# Side-chain requirements of a minibinder against a KdgM family porin

A site built mainly of β-strands poses a problem of specificity: its backbone chemistry repeats, so a binder must distinguish one stretch from another by the charged, polar and nonpolar side chains displayed there. The target here was an oligogalacturonate-specific KdgM family porin from Enterobacteriaceae, and the starting design was a 63-residue minibinder.

Target sequence: VGSITVYLDVNYKFVPWFNLTVRNRYNHNNYSSTDLSGELDNNDTYEIGTYWNFKITDKFSYTFEPHYFIRVNDFNSSNGKDHHWEITNTFRYRINEHWLPYFELRWLDRNVEPYHREQNQIRIGTKYFF

Starting binder: QKKKKKLRKIPPEILIKPIDPNDPKEFDEDYLNHIILDFSIIFNFDDDYIDIYIIIELYLPPK

A model of the two together, with the target as the first chain:
């Protein structure tokens, strides 16, 4: 029926052109469908992710985001058989004080032994600052 | 019959990147001082399909 998320992000700025954020996030998900199988009732997911932020020029920046997710079962153990990777590359160009177009490439790889599912995403967008 | 389609949809928690104040402007505090409209289109390529999502987000500064 919904989800509950608790997370902790830690950021450290090593130099003016590079900083790193480490994210630890725990999700508890309730499936809305009660159709049939109890196998899809609740799941808990732990995420460890990092954001590697680079300021390439005064206007151009890049973020590299490898994230790892693992399903934690209610039987006190994750068997490691349901996990996934999410790697995102984000490119931002600050045209001026108002416009910030960006472009993202994301790769997702989910493993639920013996199957896996791979997805690729392209995101094109912009932020407008009033 | 068999309505058992391959579950192709990514669970919500991994499909849409959460809003993260650190992400967009780590080097600039302008994000905290502006109203921001974020508009984007996501093309998601799966084995059998292409999904398209349109996302519109409005961010109001805390003060």

All structures and effects on binding were computed by a predictive model, and none was measured. Each candidate was made from, and compared with, the best binder so far, termed the parent.

## 1. R8->Q, K9->F, P24->Y and E26->Q

Predicted binding of this candidate was on a par with the parent. In a shifted pose, binder position 8 moved its backbone hydrogen bond from target R117 to E39, while F9 lay against target E39 and L40. The new contacts apparently only offset the old, and the parent was kept.

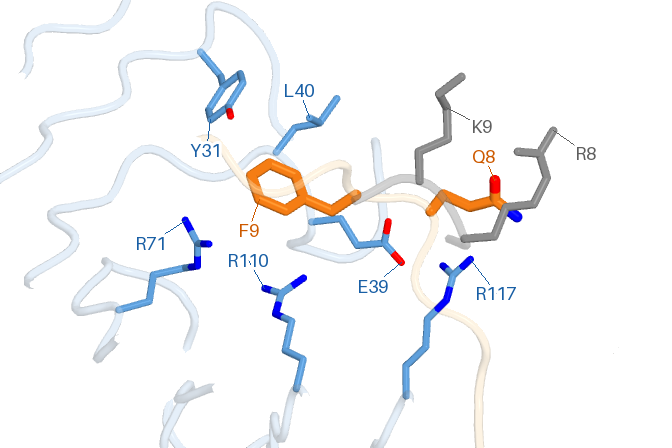
K9->F and R8->Q near target E39, L40 and R117, with old side chains gray, new ones orange and target residues blue. These views use one predicted model apiece and draw its polar contacts as dashes; the text follows the consensus of the predictions, so the two can differ.

## 2. L7->I and K17->L

Following these substitutions, the binder was predicted to bind about as strongly as before, and neither was kept. Position 7 lost its backbone hydrogen bond to target R117 and position 17 its salt bridge to target E65, suggesting that both were dispensable.

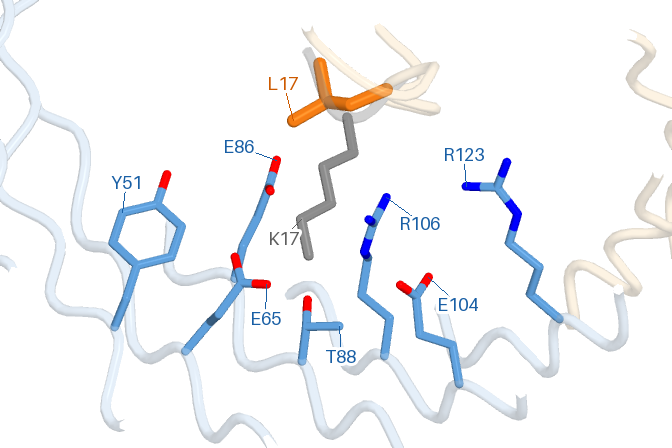
K17->L near target E65, E86 and R123.

## 3. L37->M and D47->E

This pair appeared inconsequential for modelled binding and was set aside. M37 preserved the main-chain hydrogen bond to target Y128, which needs no particular side chain, and position 47 still only grazed the target.

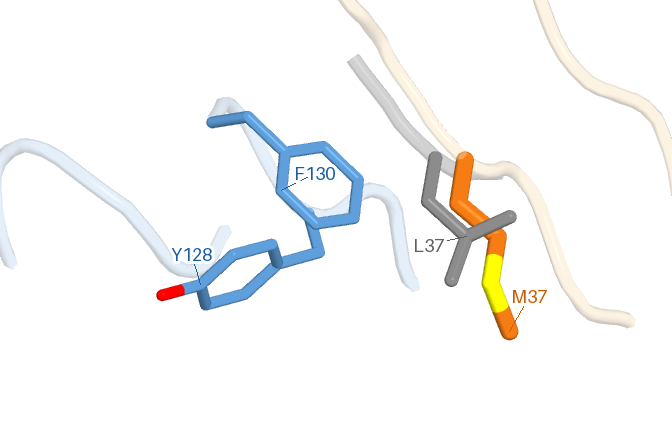
L37->M near target Y128 and F130.

## 4. L7->F and L15->Y

With these aromatic substitutions, the predicted hold on the target was essentially unchanged, so the parent stood. The pose moved, and position 7 traded its bond to target R117 for packing against S37. Y15, like the leucine, made only glancing contact.

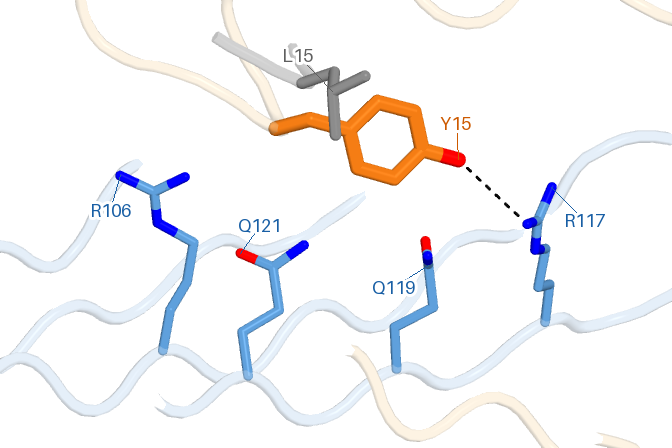
L15->Y near target R106, Q119 and Q121.

## 5. K17->E and D30->S

The computed result for this pair was parity with the parent, which was retained. The binder gave up salt bridges to target E65 and R94, so these ion pairs probably contributed little.

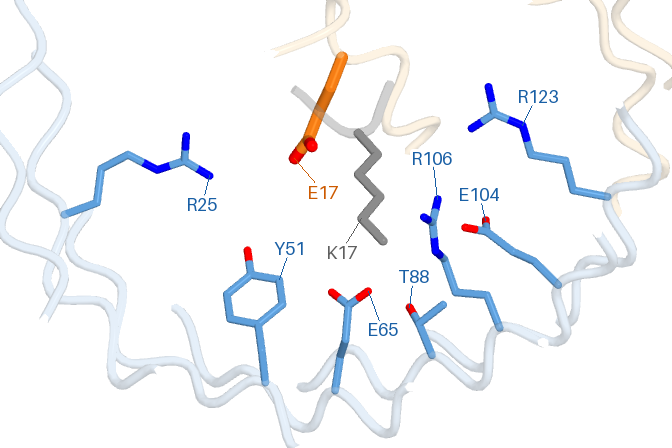
K17->E near target E65, E104 and R106.

## 6. I41->L and D46->G

After these substitutions, the binder was predicted to bind more weakly, and both were rejected. In the parent, I41 paired with the backbone of target I124, and D46 bonded to target R117 and Q119. Glycine removes that carboxylate and adds flexibility, but the candidate could not be placed reliably, leaving the cause uncertain.

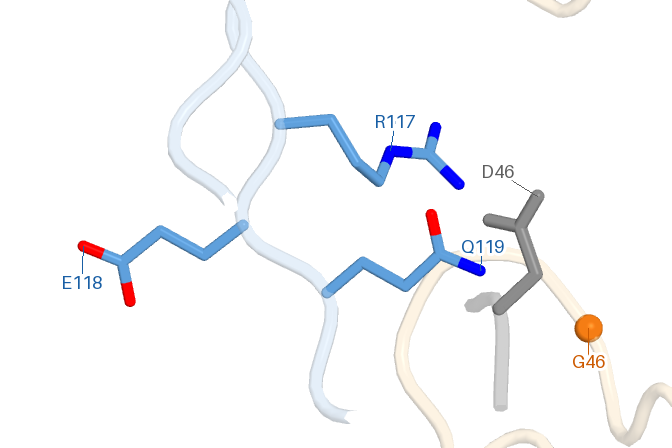
D46->G near target R117, E118 and Q119.

## 7. P11->K, P18->K, H34->Y and I35->N

This set appeared beneficial to predicted binding and became the parent. Where H34 had met only target F129, the larger Y34 ring also reached F130, a plausible gain in aromatic packing. N35 kept the isoleucine's backbone bond and packing with target F130, and neither lysine made lasting contact. The pose also shifted, bringing binder L58 onto target F130, so no single substitution could be credited.

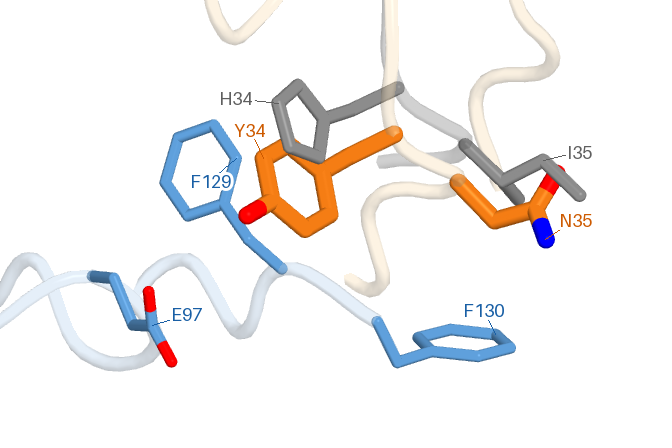
I35->N and H34->Y near target E97, F129 and F130.

## 8. L15->K and K25->R

With this pair, the modelled hold tightened, and both were carried forward. R25 retained the lysine's salt bridge to target E65 and packing on Y51, while exchanging target T90 and E104 for T63 and R92. Its broad guanidinium group may suit this patch despite the like charge of R92. Position 15 had no persistent contact before or after, although an indirect contribution remained possible.

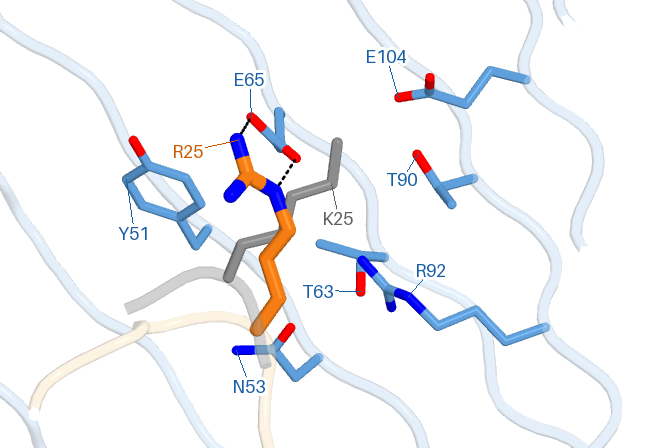
K25->R near target Y51, T63, E65 and R92.

## 9. E26->K, F27->L, Y34->W and I41->T

The prediction for this candidate was a large loss of binding, and it was discarded. No dependable pose emerged to explain why. Leucine may have filled the space of binder F27 against target W17, N53, F54 and K55 poorly, but the charge reversal, bulkier ring or polar strand residue could equally have been responsible.

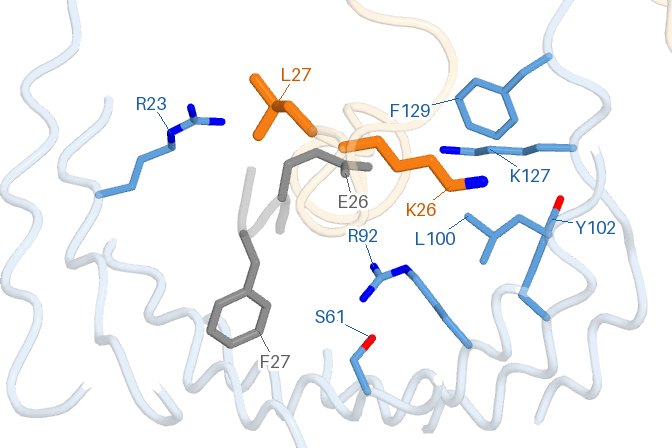
F27->L and E26->K laid onto the parent's pose, near target S61, R92 and K127.

## 10. P24->A, N35->D, I42->L and F45->L

Following these substitutions, predicted binding was weaker, and the parent stood. A24 lost the proline's packing on target T21 and Y51 and its backbone bond to N53, while D35 lost a side-chain hydrogen bond to the backbone of target F130. Both leucines stayed in contact, L45 packing on target N120 instead of I122. Binder R25 and F27 also lost packing, suggesting a slackened loop.

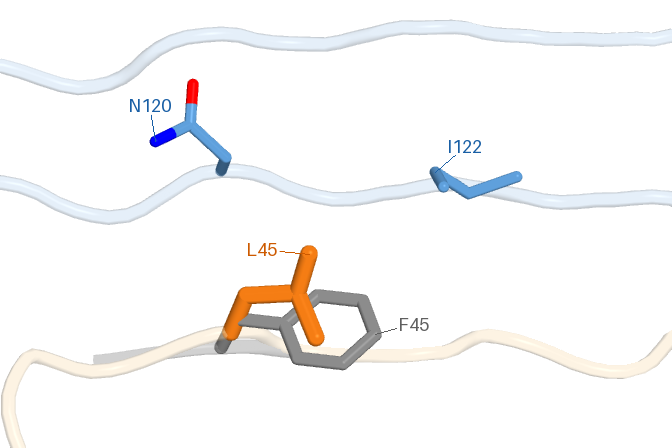
F45->L near target N120 and I122.

## 11. I36->F and L37->V

This pair appeared detrimental to computed binding and was dropped. F36 still rested on target K127 and F129, and V37 still paired with target Y128, so the local contacts did not explain the loss. Elsewhere, binder R25 left target R92, and N35 lost its side-chain bond to target F130.

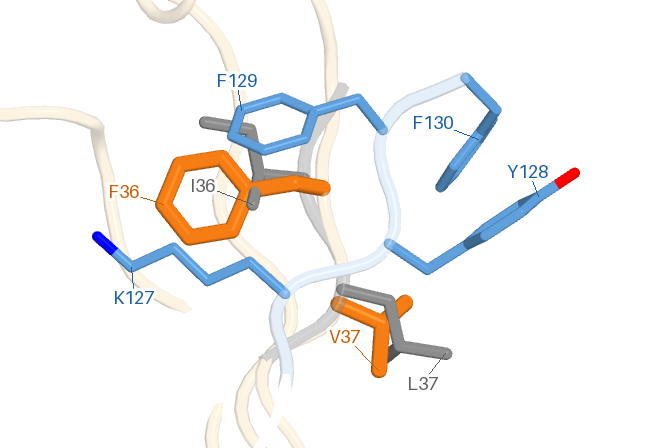
I36->F and L37->V near target K127, Y128 and F129.

## 12. P24->V, F39->Q, I41->Y and F43->M

With these substitutions, the predicted hold loosened greatly, and none was kept. Parent residues 39, 41 and 43 paired through their backbones with target T126, I124 and I122. Altering one face of this strand together with the loop proline may have disturbed both elements, though no trustworthy structure was available to show it.

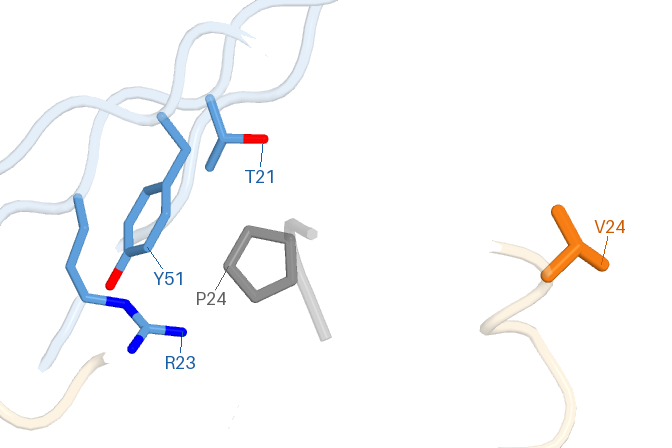
P24->V laid onto the parent's pose, near target T21, R23 and Y51.

## 13. L32->N, Y34->R, S40->T and N44->D

Modelled binding of this candidate fell below that of the parent, which was retained. R34 hydrogen-bonded to target E97 and H98 but no longer covered F130. T40 abandoned target R123 for Y102, D44 lost a bond to target Q121, and position 32 stayed unengaged. The new polar contacts apparently did not compensate.

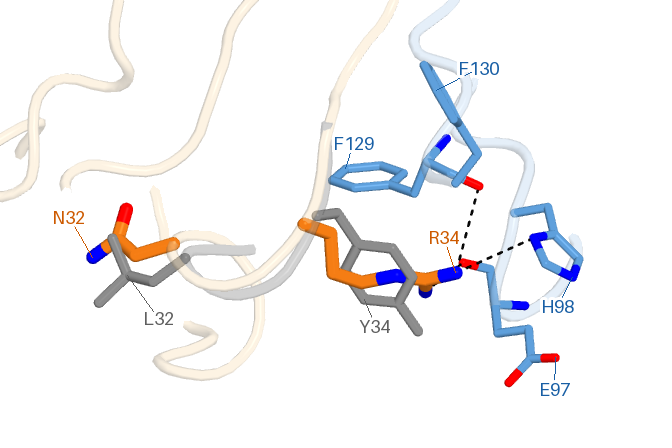
Y34->R and L32->N near target E97, H98, F129 and F130.

## 14. E13->L, D30->S, N44->D and K63->Q

After these substitutions, the binder was predicted to bind more strongly and became the parent. Only position 44 touched the target steadily, keeping its hydrogen bond to Q119 but not that to Q121. The benefit may have been indirect, since binder F45 gained packing on target N120 and binder E57 formed a salt bridge with target R123.

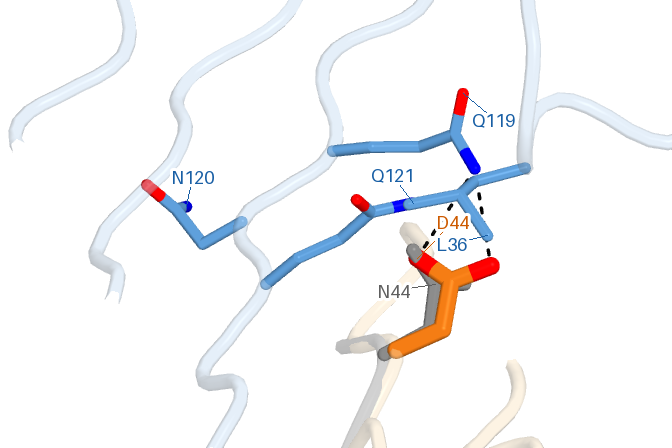
N44->D near target Q119, N120 and Q121.

## 15. Y34->R and D44->N

This pair appeared harmful to predicted binding and was rejected. N44 restored the hydrogen bond to target Q121, but R34 again failed to pack on target F130, and binder N35 lost its side-chain bond there. Lost aromatic packing was a plausible cause, although it was not isolated.

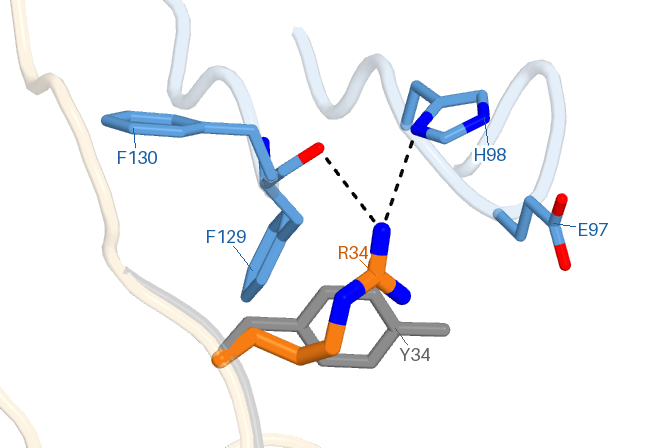
Y34->R near target E97, H98, F129 and F130.

## 16. R25->D and Y34->R

With these substitutions, the computed hold loosened sharply, and the parent stood. D25 put a negative charge beside target E65, where arginine had formed a salt bridge, and binder P24 and F27 lost contacts. R34 again traded packing on target F130 for hydrogen bonds. The loss exceeded those of the earlier R34 candidates, suggesting an added cost from repulsion.

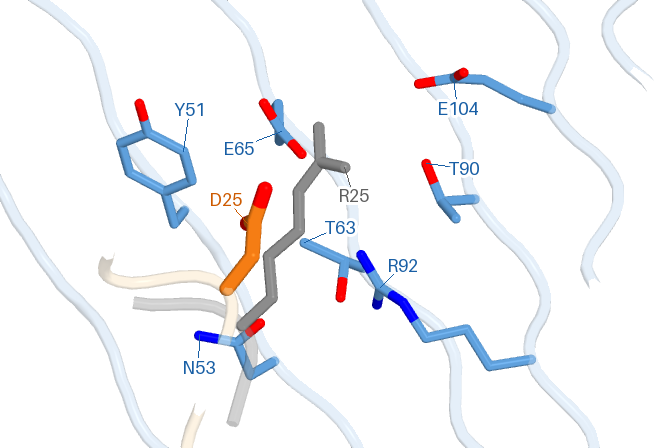
R25->D near target Y51, E65 and R92.

## 17. K5->L and P12->I

The prediction for this pair was a gain over the parent, and both were adopted. Neither position contacted the target steadily before or after, and binder E57 lost its salt bridge to target R123. The contacts therefore left the gain unexplained.

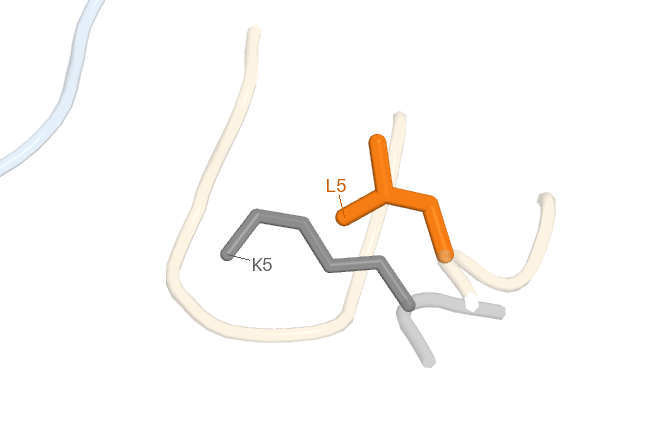
K5->L, with no target residue close enough to be drawn.

## The resulting design

Candidate 17 was the best overall, with a confidently modelled interface and far better predicted binding than the start. It combined the substitutions of candidates 7, 8, 14 and 17.

Final binder: QKKKLKLRKIKILIKIKKIDPNDPREFDESYLNYNILDFSIIFDFDDDYIDIYIIIELYLPPQ

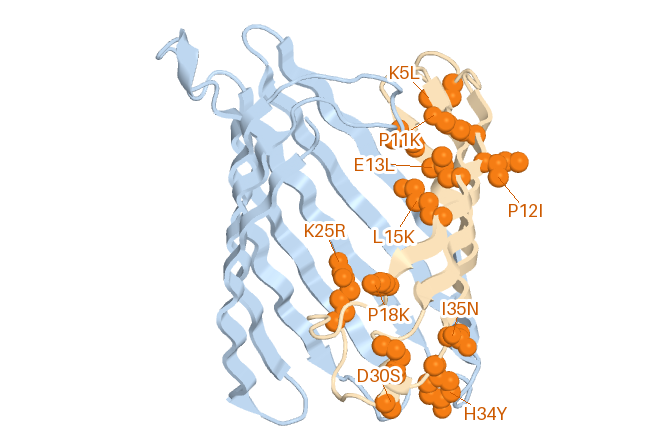
The final complex, with the target pale blue, the binder pale orange and side chains that differ from the start as orange spheres.

The predictions favored a binder strand whose alternate residues from 35 to 45 paired with the target backbone from F130 to N120. Successful designs kept hydrophobic F39, I41, F43 and F45, and position 37 tolerated methionine. On the opposite face, aliphatic I36 and I42 supplied packing, while small polar D38, S40 and D44 bonded to target Y102, R123 and Q119, respectively. Acidic D46 met target R117.

Beyond this pairing, the predictions favored tyrosine at binder position 34 against target F129 and F130, with N35 beside it. They also favored a loop with proline at 24 against target Y51, a cation at 25 facing target E65, and phenylalanine at 27 against target N53 to K55.

They argued against an acid at binder position 25, arginine at 34, glycine at 46, I36->F combined with L37->V, and extensive replacement of the strand's hydrophobic residues. Because every candidate carried several substitutions, these preferences remained inferences from combinations.